The target is the head-tail adaptor of bacteriophage SPP1.

Target sequence: MGARTNFHFQQGENFFTLYSHWGGDSKIQDLANAIAKAKPRWADEGYAARIIVSQLIGNDWDSETGYGLYADETGGEESYQYTLVNFNDNTVTVGQDTHSFQDFCNYHLGATV

Starting minibinder sequence: EKKVKIKNKDEFKQFLIDAFGIDSEDQLDFIANAFFGEDGDDPDFYVVFEPFKTDDNKIRFFLFFSSEEEKKQ

The two are predicted to dock like this:
Amino acid sequence: MGARTNFHFQQGENFFTLYSHWGGDSKIQDLANAIAKAKPRWADEGYAARIIVSQLIGNDWDSETGYGLYADETGGEESYQYTLVNFNDNTVTVGQDTHSFQDFCNYHLGATV
Amino acid sequence: EKKVKIKNKDEFKQFLIDAFGIDSEDQLDFIANAFFGEDGDDPDFYVVFEPFKTDDNKIRFFLFFSSEEEKKQ
Repeated sequence: MGARTNFHFQQGENFFTLYSHWGGDSKIQDLANAIAKAKPRWADEGYAARIIVSQLIGNDWDSETGYGLYADETGGEESYQYTLVNFNDNTVTVGQDTHSFQDFCNYHLGATV
Repeated sequence: EKKVKIKNKDEFKQFLIDAFGIDSEDQLDFIANAFFGEDGDDPDFYVVFEPFKTDDNKIRFFLFFSSEEEKKQ
């Protein structure tokens, strides 16, 4: 039925969710890579969000079951850990644990980005 | 079942208003910037939404990039 997961995003009190039908198995690595790619723009949340969303979608653009958009904190059915990208303080929450963008990327990518 | 082709940021904001009832300019900007960037120029590719109703009665949209526009680039 897929590897369903939600990527939650926050700026201020505003949220949206990118639902991914196939992104669950590599979710954490993909998110770390996407955030690392956005590093030149970590101070510009609109630009950073664009880069991160583009990286998460990648070349999987022609899938009929690919991605969804929710304009709030909700999302689709998922079997993977909750993640929140918070542009207010440049952190990622995984489950209940919160890390800075830098620490998250260093830990999961194994190098300083 | 009809595809909605969105070709710029202003059209996307209007789509978000129509589809989700968003009345917050900050929320519209947040989502629209994530898909079209802060500058709002024409993107390198088109984003295509195809709305459908899910089992939980929420409207979910799939994002499709047009393969024909990508082939031309």

All structures and binding effects described here are computed, and none has been tested experimentally.

The first variant, I31E+F64L, changes binder I31, which rests against target F16, L69 and A71, and binder F64, which lies along target D62–E64. Predicted binding is much weaker. No reliable complex emerges, plausibly because glutamate brings a charge into a hydrophobic patch, although F64L may contribute.

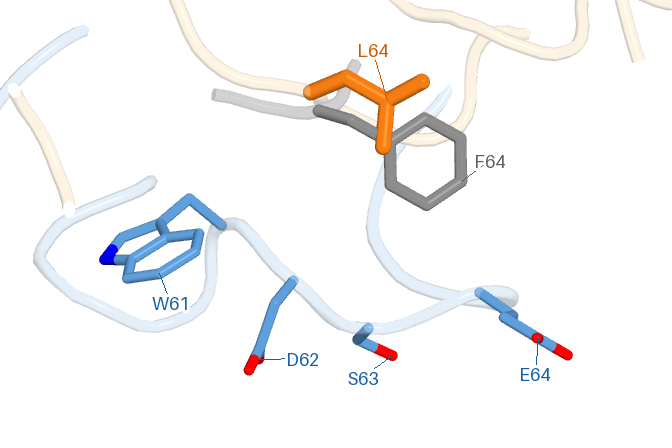
F64L, overlaid on the parent pose near target W61–E64, with the old side chain gray, the new one orange and target residues blue. Only one of the repeated predictions is pictured each time, with dashes for its possible hydrogen bonds; some don't hold up in repeat predictions, and the text doesn't count them.

In F20M+F61Y+F62D+F64Y, the original phenylalanines meet target L69/A71, the L69 backbone, T65–Y67 and D62–E64, respectively. Predicted binding is essentially unchanged, and the parent sequence stays. Binder M20 and Y61 preserve their positions' contacts, while a hydrogen bond from Y64 to the target E64 backbone may offset packing lost at binder position 62.

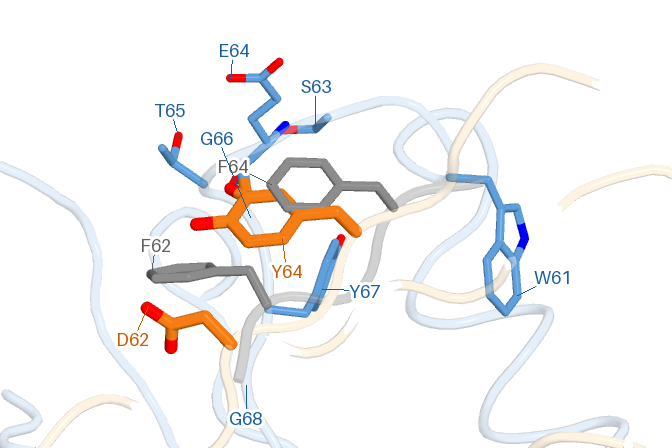
F64Y and F62D beside target W61 and S63–G68.

F30L+A34Q alters the second helix, where F30 nestles among target F9–Q11, N14–F16 and F87, and A34 faces target F16 and A49. Predicted binding drops sharply. The binder cannot be placed confidently; leucine may underfill the aromatic pocket, glutamine may crowd a space suited to alanine, or both.

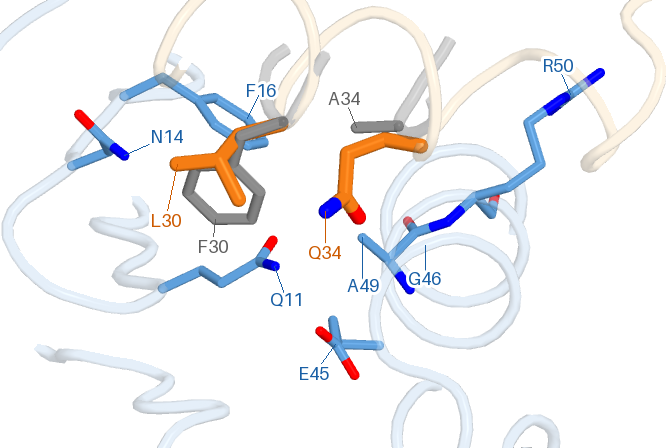
F30L and A34Q, overlaid on the parent pose near target N14, F16 and A49.

F20M+N33D+F36V+S67T replaces residues touching target L69/A71, G46, R50 (marginally) and W61, respectively. With predicted binding about the same, the parent sequence is retained. Contacts from binder E38 and D39 to target Y47 disappear, and T67 leaves target W61. A new salt bridge between binder D42 and target R50, with extra packing by binder F35, may compensate.

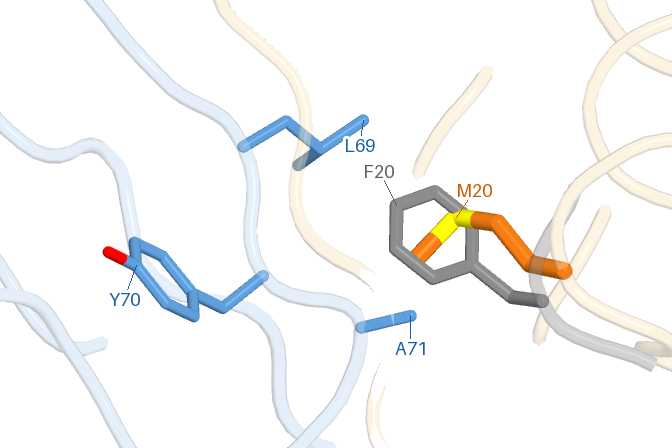
F20M beside target L69, Y70 and A71.

Next comes E38P+F45Y+T54D+F64K. Binder E38 contacts target G46 and Y47, F45 grazes target R50, T54 has no stable partner, and F64 lies along target D62–E64. Predicted binding is improved, making this the parent sequence. Binder P38 keeps the packing but loses a hydrogen bond, Y45 hydrogen-bonds to target R50, and binder D54 and K64 make only glancing contacts. The new hydroxyl or a proline-stiffened loop could explain the gain.

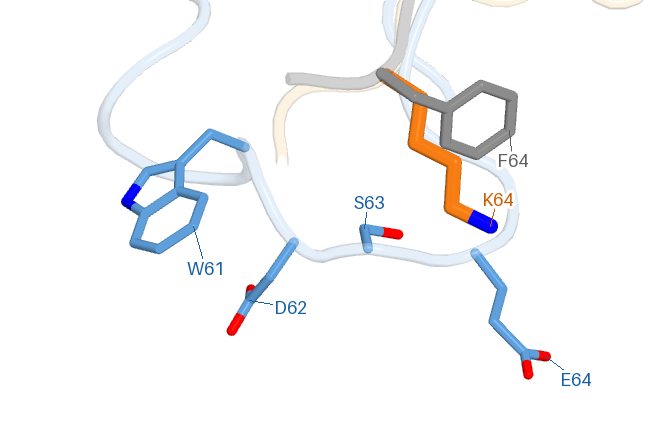
F64K beside target W61–E64.

P38V+L63Q changes the proline against target G46 and Y47 and a strand leucine that pairs with target Y67 through the backbone. Predicted binding is similar, and the variant is not kept. Binder V38 preserves the loop contacts, but the pose shifts and backbone bonds to target Y67 and L69 vanish. The contacts do not explain why this costs so little.

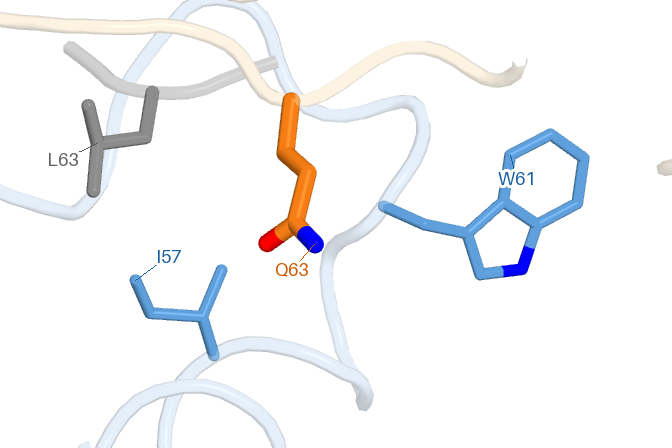
L63Q near target I57 and W61, with the parent overlaid on the new pose.

In F62D+F65L+E70Q, binder F62 initially touches target Y67, F65 engages target I57 and W61, and binder E70 has no lasting contact. Predicted binding hardly changes, so the parent sequence stands. Packing shrinks at binder positions 62 and 65, perhaps balanced by Q70 reaching target W61 and D54 hydrogen-bonding to target Y70.

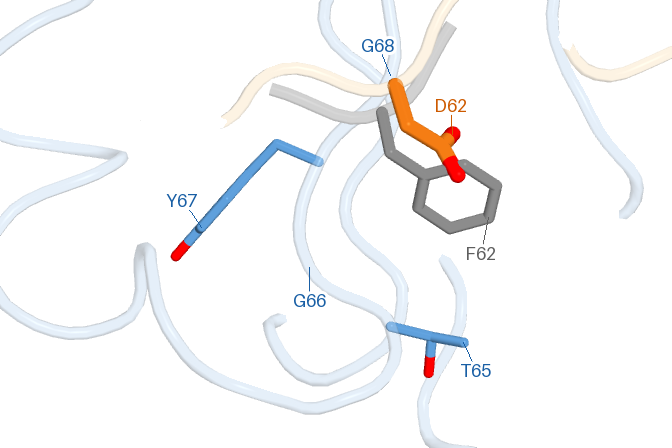
F62D beside target T65–G68.

F20A+F30W+F35H replaces three phenylalanines, which contact target L69/A71, the pocket around F16, and R50/V53/L69, respectively. Predicted binding is reduced. Binder W30 retains the pocket and adds a hydrogen bond to the target N14 backbone, but A20 loses contact and H35 touches only target F16. Lost hydrophobic cover over target L69 probably outweighs any gain.

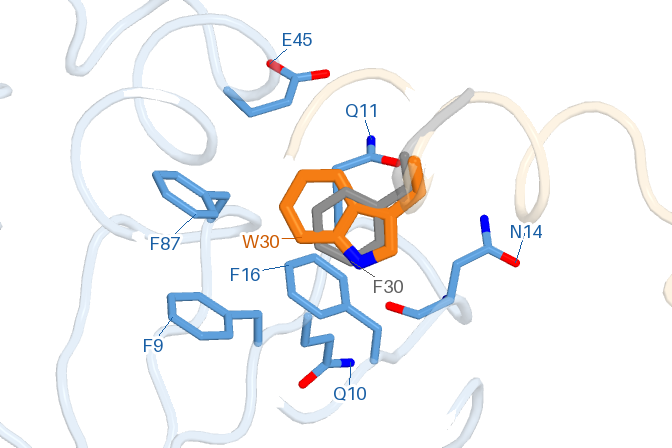
F30W among target F9, N14, F16, E45 and F87.

F12I+P38Y affects a first-helix contact with target L69 and the loop contact with target G46 and Y47. The result is weaker predicted binding. Binder I12 no longer reaches the target, Y38 keeps only target Y47, and binder D39 loses its hydrogen bond to that tyrosine. Either the shorter helix side chain or the bulkier loop could be responsible.

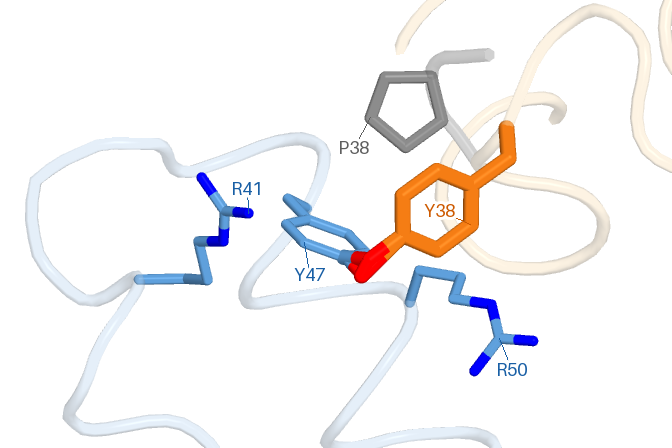
P38Y near target R41, Y47 and R50, with the parent overlaid on the new pose.

D26E+F30H+K64F changes the pocket-filling F30 along with D26, which skims target N14, and K64, which skims target W61 and S63. Predicted binding is weaker. Binder E26 remains peripheral and F64 meets target E64. H30 hydrogen-bonds to the target N14 backbone but loses target F9 and F87, suggesting that a smaller, polar ring fills the pocket poorly.

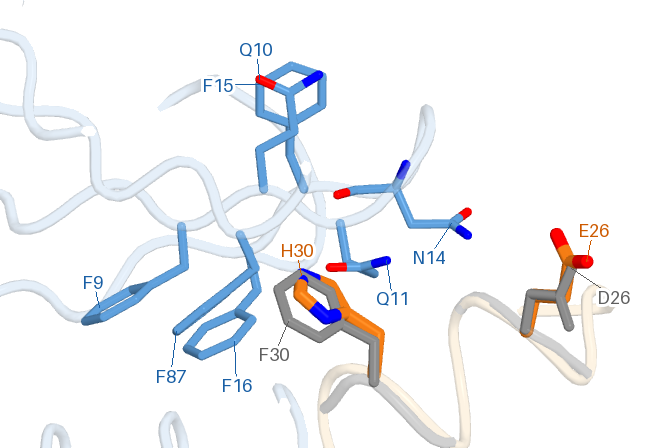
F30H and D26E near target F9, N14, F16 and F87.

L63F+E70D replaces the leucine paired with target Y67 and a glutamate without a steady partner. Predicted binding is effectively unchanged, and neither mutation is kept. Binder F63 loses the pairing and only brushes target I57 and W61, while binder D70 stays unengaged. As with L63Q, this pairing appears dispensable.

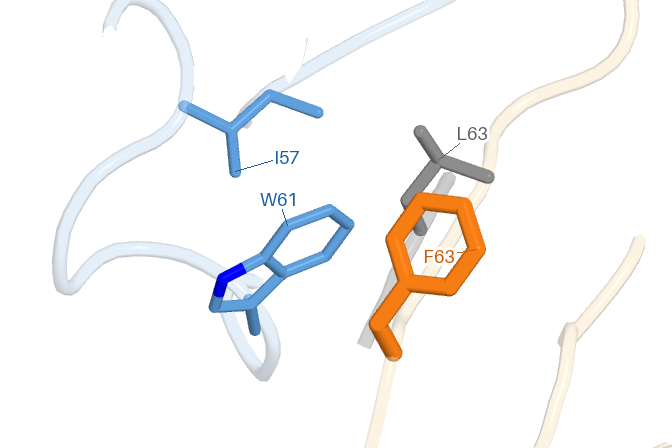
L63F near target I57 and W61, with the parent overlaid on the new pose.

In Q27N+F62D, the original glutamine touches target N14 and hydrogen-bonds to the backbones of target F15 and A71; the phenylalanine rests on target Y67. Predicted binding is stronger, and this becomes the parent sequence. Both positions lose contacts, but binder D54 and K58 gain hydrogen bonds to target Y70 and the G75 backbone, and binder R60 meets target Y19. The sheet may therefore sit better. F62D previously appeared in neutral variants, hinting at a role for Q27N, but neither is tested alone.

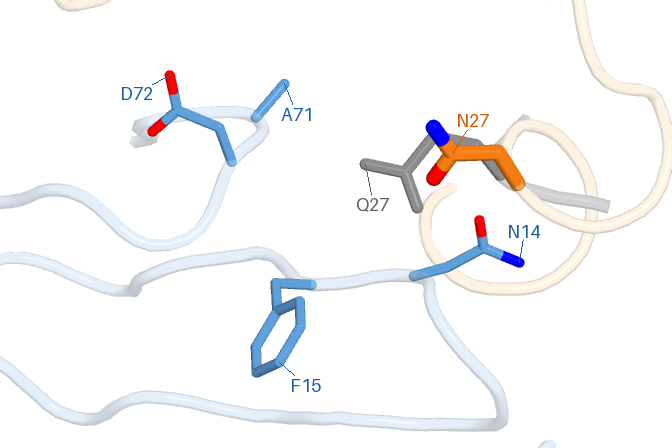
Q27N beside target N14, F15, A71 and D72.

F12M+F20Y+N33R+D62E changes two rings on target L69, an asparagine on target G46 and an aspartate near target Y67 and G68. Predicted binding is greatly reduced. Binder Y20 hydrogen-bonds to the target L69 backbone, but M12 scarcely reaches that residue, and packing against target A49 and V53 is lost. Binder R33 and E62 make much the same contacts as before, so a loosened hydrophobic center is a plausible cause.

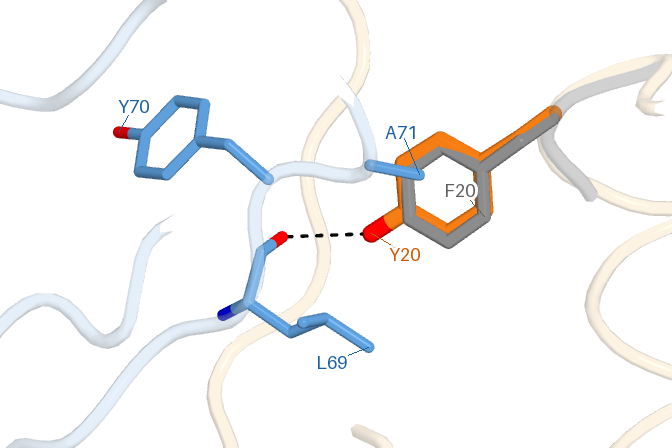
F20Y beside target L69, Y70 and A71.

F12Y+F30Y+F35M+P38Q replaces residues contacting target L69, the aromatic pocket, F16/V53/L69 and G46/Y47, respectively. Predicted binding is far weaker. With no dependable pose, the cause is uncertain, although burying two new hydroxyl groups could be costly.

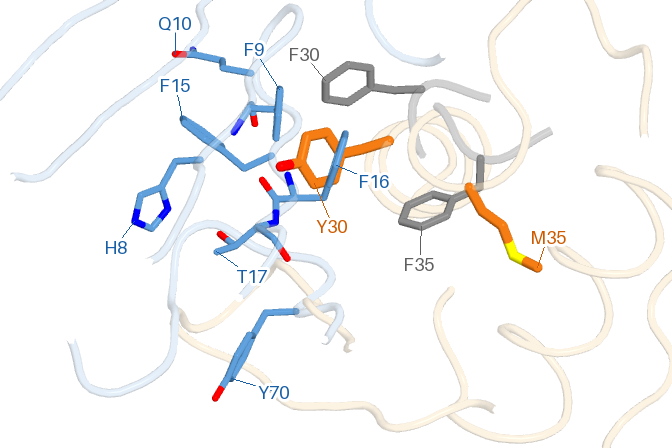
F30Y and F35M, overlaid on the parent pose, with target F9, F15, F16 and Y70.

In F12Y+F36Y+D62W, binder F12 starts against target L69, while F36 and D62 lightly touch target R50 and Y67/G68, respectively. Predicted binding falls steeply. Binder W62 spreads over target Y19, H21 and T65–Y67, yet the hydrogen bonds to target Y70 and G75 disappear, and binder Y12 largely withdraws from target L69. The added packing apparently cannot repay these losses.

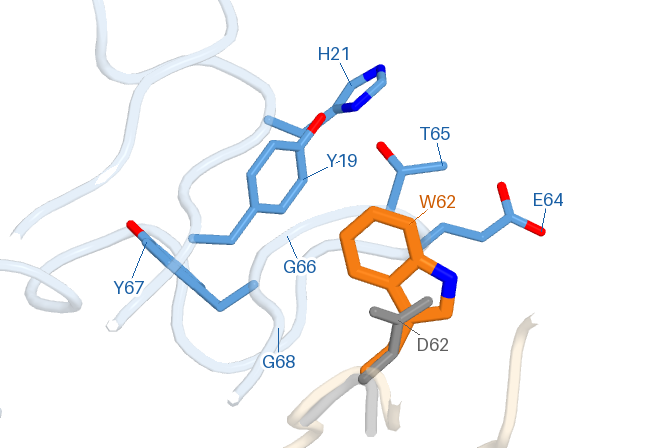
D62W among target Y19, H21 and E64–G68.

E1Q+D44N+N57G changes three binder residues without persistent target contacts. Predicted binding is improved, and the variant becomes the parent sequence. The replacements also stay unengaged, although binder E69 now rests on target W61. The contacts offer little explanation; reduced negative charge or glycine's backbone freedom may help indirectly.

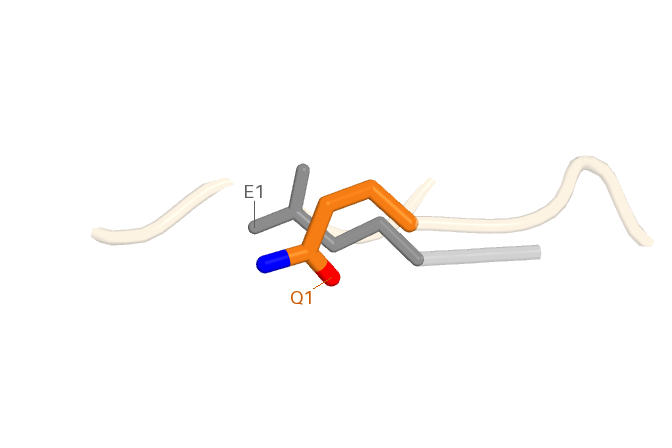
E1Q, with no target residue close enough to draw.

I31L+G37N+F61R alters the isoleucine on target F16, L69 and A71, a glycine near target R50, and a phenylalanine backbone-paired with target L69. Predicted binding is much reduced. All three positions keep their contacts, but binder P38 loses target G46 and binder D39 loses target Y47. Replacing glycine may distort this loop, though the other mutations could also matter.

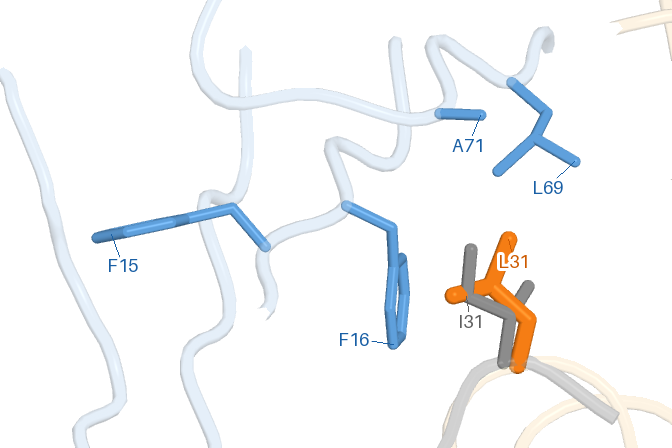
I31L among target F15, F16, L69 and A71.

F20M+D26S replaces the ring lying across target L69–A71 and an aspartate grazing target N14. Predicted binding is much weaker. Binder S26 gains a hydrogen bond to target N14, but M20 misses target Y70 and binder E69 leaves target W61. Because F20M was tolerated in two earlier combinations, the loss may reflect D26S or the changed parent sequence.

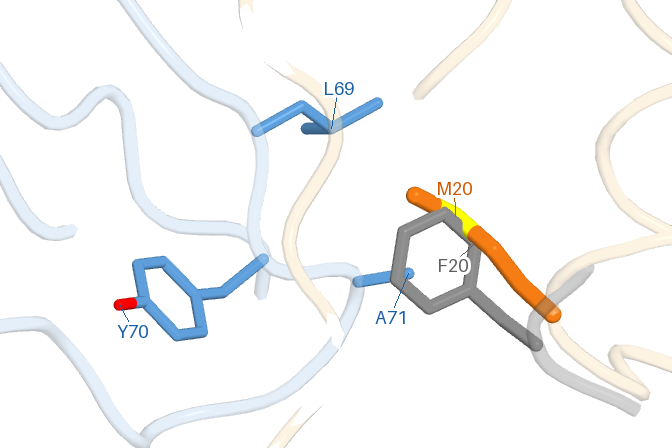
F20M near target L69, Y70 and A71.

The best design combines E38P+F45Y+T54D+F64K, Q27N+F62D and E1Q+D44N+N57G. Its interface is modeled with confidence, and its predicted binding is much stronger than that of the starting design.

Final sequence: QKKVKIKNKDEFKQFLIDAFGIDSEDNLDFIANAFFGPDGDDPNYYVVFEPFKDDDGKIRFDLKFSSEEEKKQ

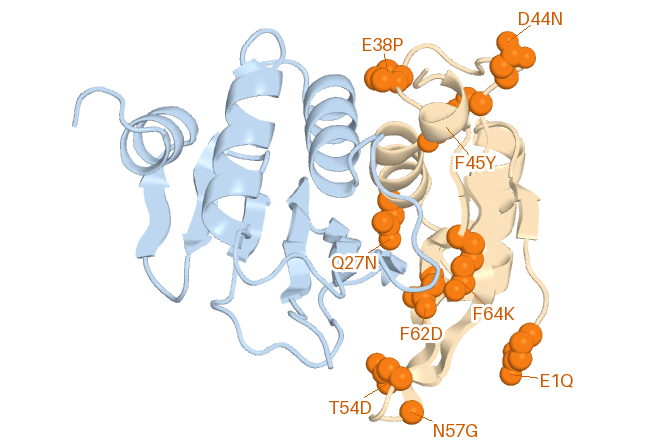
The final complex, with the target pale blue, the binder pale orange and side chains that differ from the start as orange spheres.

Although no mutation is tested alone, the predictions favor a hydrophobic center: binder F30 in the pocket formed by target F9, F16 and F87, a small residue at binder position 34, and binder F12, F20, I31, F35 and F49 around target L69. Beside it, they favor a binder G37–P38–D39 loop against target G46 and Y47. The preferred sheet pairs the backbone of binder F61 with target L69 and uses polar binder D54, K58 and R60 to engage target Y70, G75 and Y19. Binder positions 62–65 are more forgiving and need not be aromatic. The predictions argue against shrinking the central side chains, making them polar or charged, and adding peripheral bulk at the expense of hydrogen bonds to target Y47, Y70 and G75.